# Tuning a minibinder against an Acidisoma histidine phosphatase family protein

The target is a histidine phosphatase family protein from Acidisoma.

Target sequence: MNKKISILHYSLVRHPAVSGGAGRCYGQLDLRLAAPKRDIPLLVSQLAPMRGAVIHTSPLHRCRLVAEALAADWGDAAQIDDRLIEMNFGTWEGLSWDDVPRHALDAWAADLHGFTPPQGESGNQLIARVSAFWAEIKAEGGRHVIITHGGPLKVLTALAEGQPVDLSRPPPSKGAVIHGTQSLSRD

Starting binder sequence: MTLLEKYKKELPALEKLYESYKEFLEELKRRDDDGDDEEEIEETKEILRYLRRRIKVYKINIKFLEKGF

Every structure and every effect on binding described here is a computational prediction, not a measurement.

## Around the target's Ala109 and Pro170

What do L17F and R54L do together? Binder Leu17, on helix 1, rests against target Ala109, Leu112 and Ser168, while Arg54, on helix 2, touches target Arg102 and forms a salt bridge with Asp106.

Result: Predicted binding is improved, and this candidate becomes the current lead. Phe17 keeps leucine's partners and adds target Trp108, while Leu54 touches only Asp106. The larger ring may fill this mostly nonpolar patch better, though neither mutation is tested alone.

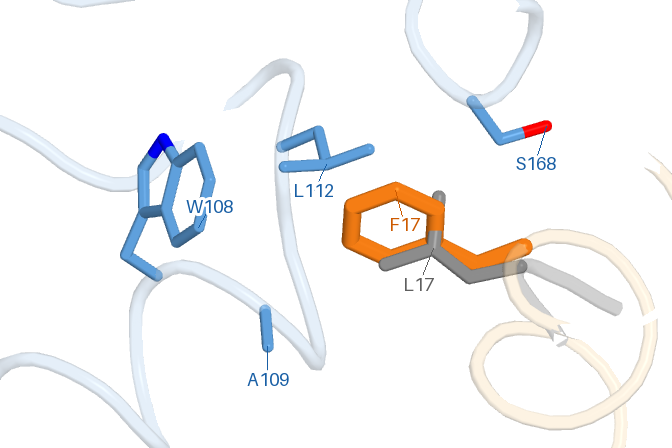
L17F beside target Trp108, Ala109, Leu112 and Ser168, with the old side chain gray, the new one orange and target residues blue. These views use one predicted model apiece and draw its polar contacts as dashes; the text goes by what most predictions agree on, which may be fewer bonds.

How does S20Y fare, given that binder Ser20 only grazes target Ser168, Arg169 and Pro170?

Result: It is computed to be unfavorable and is set aside. The binder sits differently, and Tyr20 finds no lasting partner.

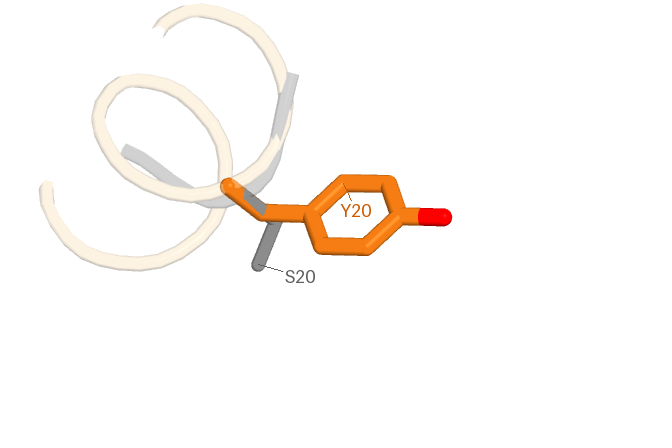
S20Y, with the old binder overlaid on the new pose and no target residue near enough to draw.

What about S20R at that same position, paired with L14N? Binder Leu14 lies against target Ala109 and Ala110.

Result: Predicted binding is sharply reduced, and the binder cannot be placed reliably. Polar asparagine may suit the alanines poorly, or arginine may be repelled by target Arg169.

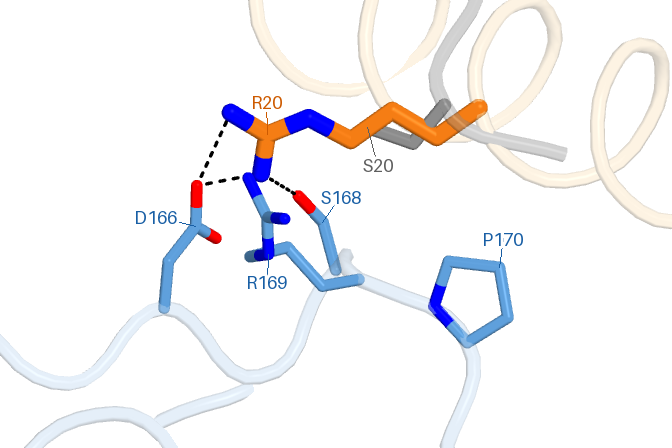
S20R with target Asp166, Ser168, Arg169 and Pro170.

Binder Tyr21 leans on target Arg169 and Pro170. What happens when Y21W enlarges its ring?

Result: The mutation is computed to be strongly unfavorable, leaving the binder's position uncertain. Tryptophan may be too bulky for this spot.

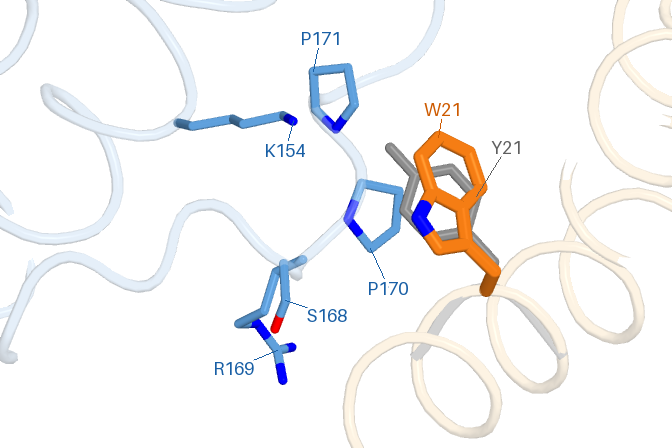
Y21W overlaid on the earlier pose, with target Lys154, Arg169 and Pro170.

## Helix 2 and the target's Ser173 loop

Does E39Q matter, when binder Glu39 has no consistent contact with the target?

Result: Predicted binding is essentially unchanged, so Glu39 stays. Gln39 merely brushes target Ala22, suggesting that this position contributes little here.

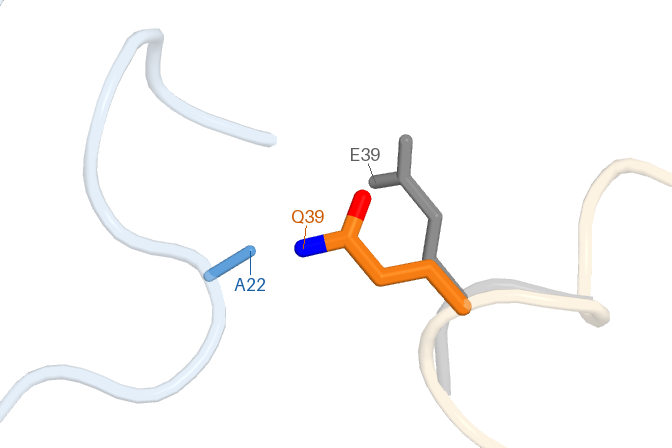
E39Q with target Ala22.

Next door, binder Glu40 touches and hydrogen-bonds to target Ser173. What does reversing its charge with E40K do?

Result: Predicted binding is greatly reduced, with no dependable binding arrangement. Target Arg14 and Lys174 are nearby and probably repel another positive charge.

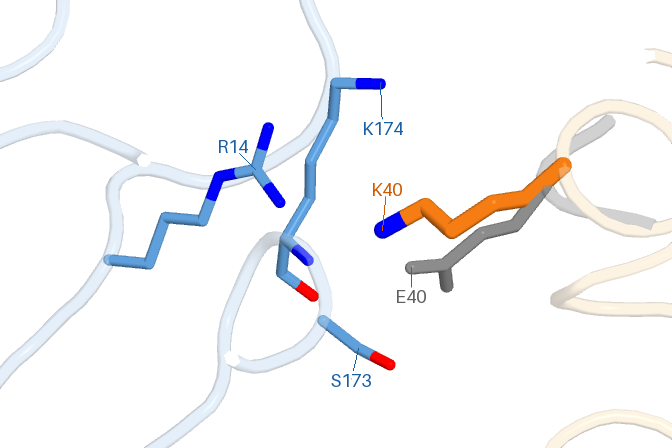
E40K overlaid on the earlier pose, with target Arg14, Ser173 and Lys174.

And what if E40D shortens that same Ser173 partner while keeping its charge?

Result: This is computed to be favorable and joins the current lead. Asp40 still touches target Ser173 and engages Lys174 through a salt bridge and a hydrogen bond to its backbone. Binder Glu39 now meets Lys174 too. The shorter side chain seems to place its carboxylate better against this loop.

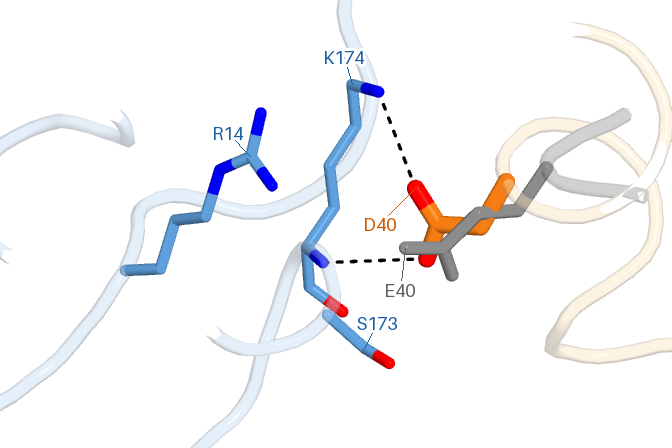
E40D with target Arg14, Ser173 and Lys174.

Binder Phe24 covers target Pro170, and Asp40 holds target Ser173 and Lys174. How do F24H and D40S fare together?

Result: Predicted binding is reduced, and neither is kept. His24 still meets Pro170, but Ser40 loses its hold on the loop. The missing salt bridge is a plausible cause, though histidine may contribute.

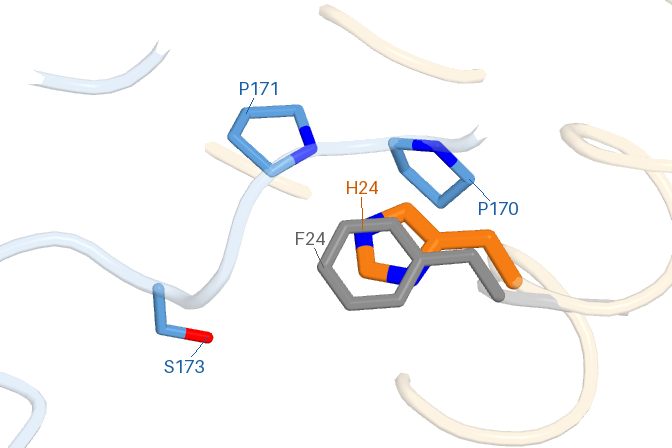
F24H with target Pro170, Pro171 and Ser173.

## Helix 1 along the target's Asp166 to Pro170 stretch

Binder Ser20 still only skims target Ser168, Arg169 and Pro170. What does S20Y do in the current lead?

Result: This time predicted binding is improved, and the mutation is carried forward. Tyr20 lies against target Ser168 and Arg169 and hydrogen-bonds to Asp166 and Arg169. Only E40D separates this candidate from the earlier S20Y candidate, so Asp40 may steady a pose in which tyrosine fits. A mutation's value can depend on a distant residue.

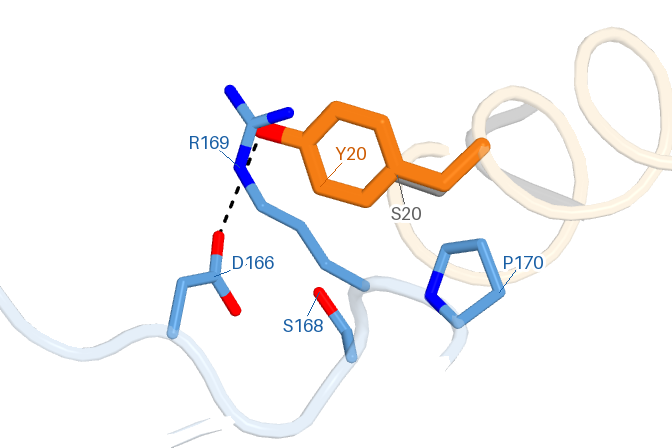
S20Y with target Asp166, Ser168, Arg169 and Pro170.

What comes of F24Y, which adds a hydroxyl to the binder ring resting on target Pro170?

Result: It is computed to be highly unfavorable, and no trustworthy pose emerges. The hydroxyl may lack room or a hydrogen-bonding partner among the target's prolines.

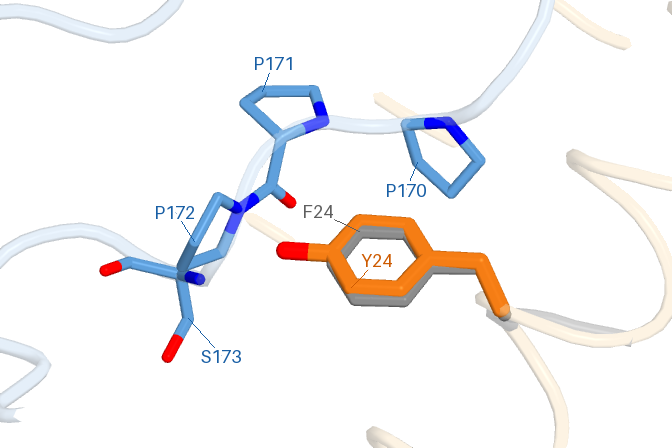
F24Y overlaid on the earlier pose, with target Pro170, Pro171, Pro172 and Ser173.

Binder Phe17 now sits against target Ala109, Leu112 and Ser168, while Leu28 just reaches target Ser173. What follows from F17Q with L28I?

Result: Predicted binding is much reduced. The binder shifts, and neither new residue keeps hold of the target. Putting a polar amide on the nonpolar patch is the likelier cause, but the two effects are not separated.

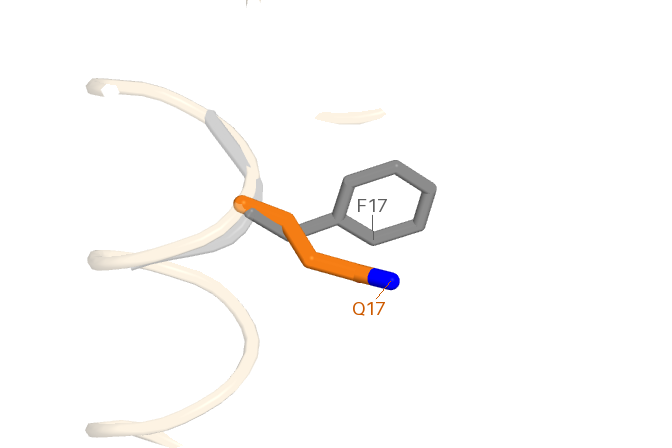
F17Q, with the old binder overlaid on the new pose and no target residue near enough to draw.

How about F17Y at that same patch, combined with Y21E where the binder meets target Arg169 and Pro170?

Result: The pair is computed to be very unfavorable. The pose changes, and both positions lose their contacts. Burying a hydroxyl at 17, removing the ring at 21, or both could be responsible.

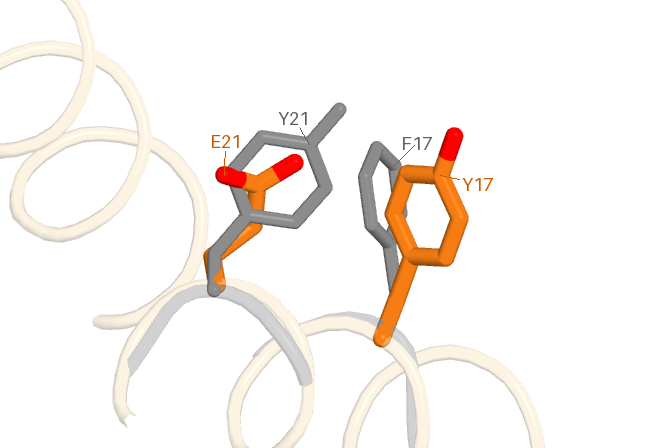
Y21E and F17Y, with the old binder overlaid on the new pose and no target residue near enough to draw.

## The target's Trp97 to Ala109 surface and the neighboring loop

Neither Asp33, in the binder's loop, nor Glu46, on its second helix, has a regular target partner. What do D33A and E46M bring?

Result: Predicted binding is improved, and both enter the current lead. Met46 settles against target Trp97, while Ala33 stays out of contact. Methionine's flexible, nonpolar chain suits an aromatic face and may explain the gain, although D33A could also help.

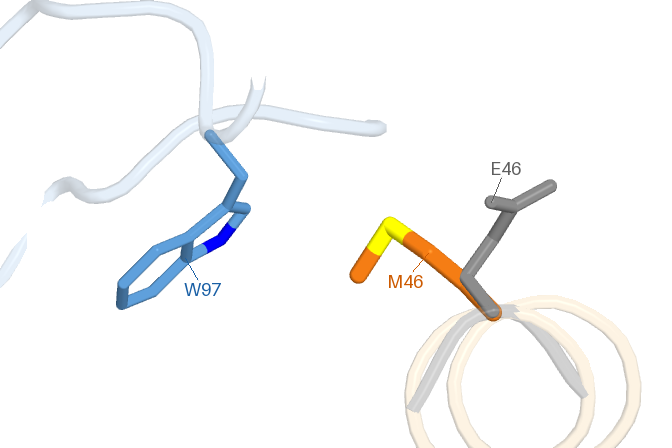
E46M with target Trp97.

Binder Leu14 touches target Ala109, and Asp40 grips target Ser173 and Lys174. What is the effect of L14N with D40T?

Result: Predicted binding is steeply reduced, and the complex has no reliable geometry. Giving up a nonpolar contact and a negative charge may weaken both ends of the interface.

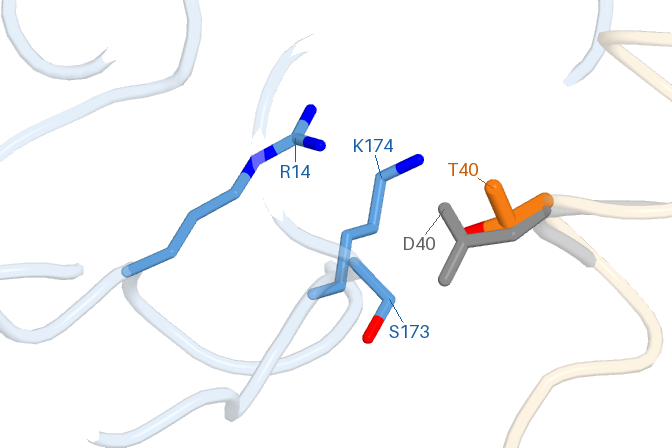
D40T overlaid on the earlier pose, with target Arg14, Ser173 and Lys174.

What if D40H replaces that same aspartate while Y21P replaces the binder ring on target Arg169 and Pro170?

Result: This candidate is computed to be strongly unfavorable. It docks differently, with neither new residue engaged. Proline probably distorts helix 1, and histidine lacks the negative charge that pairs with target Lys174.

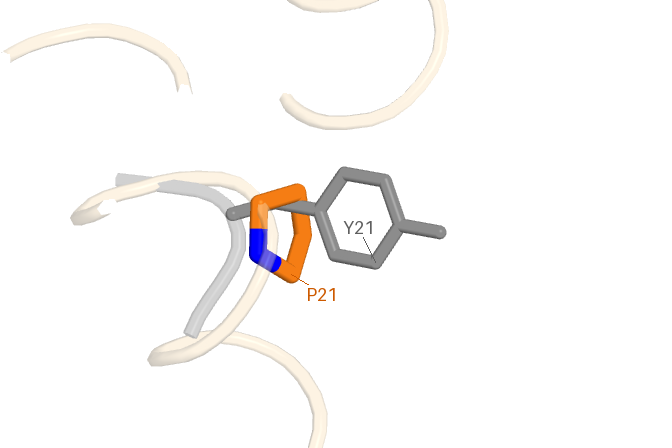
Y21P, with the old binder overlaid on the new pose and no target residue near enough to draw.

Binder Met46 touches target Trp97. Binder Tyr50 lies on target Leu105 and Ala109, hydrogen-bonding to the Leu105 and Asp106 backbone and to the Asp106 side chain. How do M46Q and Y50S fare?

Result: Predicted binding is greatly reduced. Gln46 stays on Trp97 and adds a hydrogen bond to target Asp98, but Ser50 retains only a hydrogen bond to Asp106, and contacts rearrange elsewhere. The new polar links apparently cannot replace the lost nonpolar surface, though either mutation may contribute.

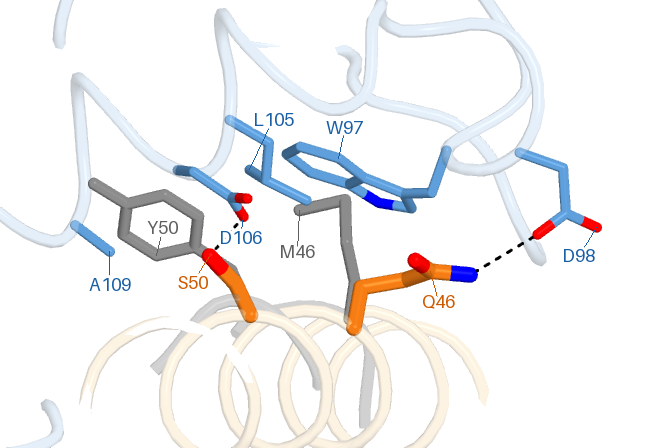
Y50S and M46Q, with the old binder overlaid on the new pose, beside target Trp97, Asp98, Leu105, Asp106 and Ala109.

Binder Leu51 lightly brushes target Ala109, and Leu54 rests on target Asp106. What happens with L51Q and L54S?

Result: The combination is computed to be highly unfavorable. Ser54 hydrogen-bonds to Asp106, but Gln51 has no stable target contact, and binder Tyr50 loses its contact with Ala109 and its bond to the target's Leu105 backbone. The leucines may help hold Tyr50 in place.

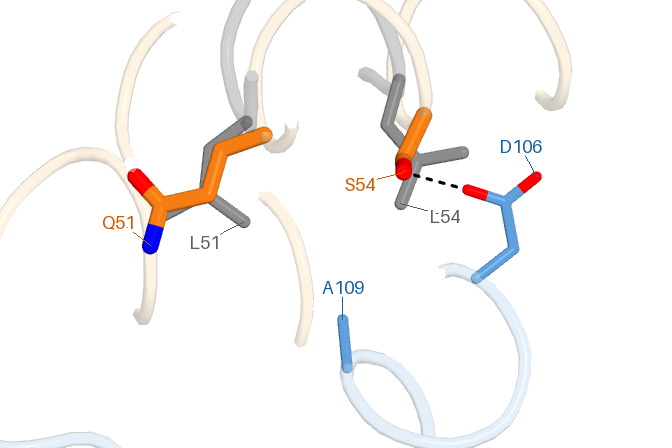
L54S and L51Q with target Asp106 and Ala109.

## The whole interface

The best candidate carries L17F, S20Y, D33A, E40D, E46M and R54L. Its predicted binding is greatly improved over the start, and its interface is modelled with confidence.

Final binder sequence: MTLLEKYKKELPALEKFYEYYKEFLEELKRRDADGDDEEDIEETKMILRYLRRLIKVYKINIKFLEKGF

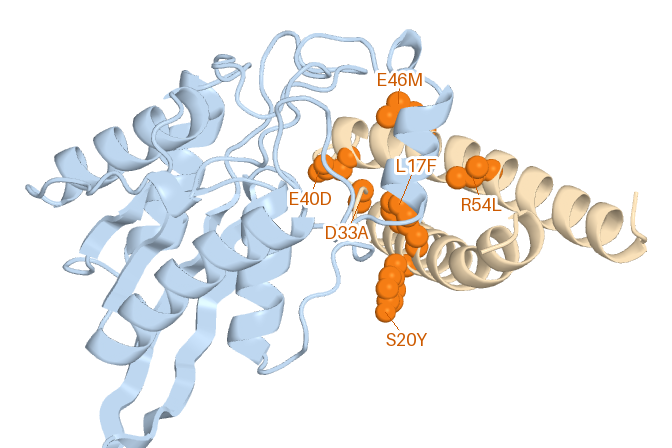
The final complex, with the target pale blue, the binder pale orange and side chains that differ from the start as orange spheres.

On binder helix 1, the predictions favor a nonpolar and aromatic face. Leu14 and Phe17 cover the target's Ala109 patch, Tyr21 and Phe24 cover target Pro170, and Tyr20 hydrogen-bonds to target Asp166 and Arg169 when Asp40 is also present.

On helix 2, they favor a short acid at position 40, which joins binder Glu39 and Glu43 around target Lys174. Farther along, the preferred design sets Met46 on target Trp97 and Tyr50 across target Leu105, Asp106 and Ala109, with leucines at binder positions 51 and 54.

The clearest things to avoid, each tested alone, are tryptophan at 21, tyrosine at 24 and lysine at 40. Paired mutations also argue against trading the large side chains at 14, 17, 21, 46, 50, 51 and 54 for more polar ones, even where a new hydrogen bond forms.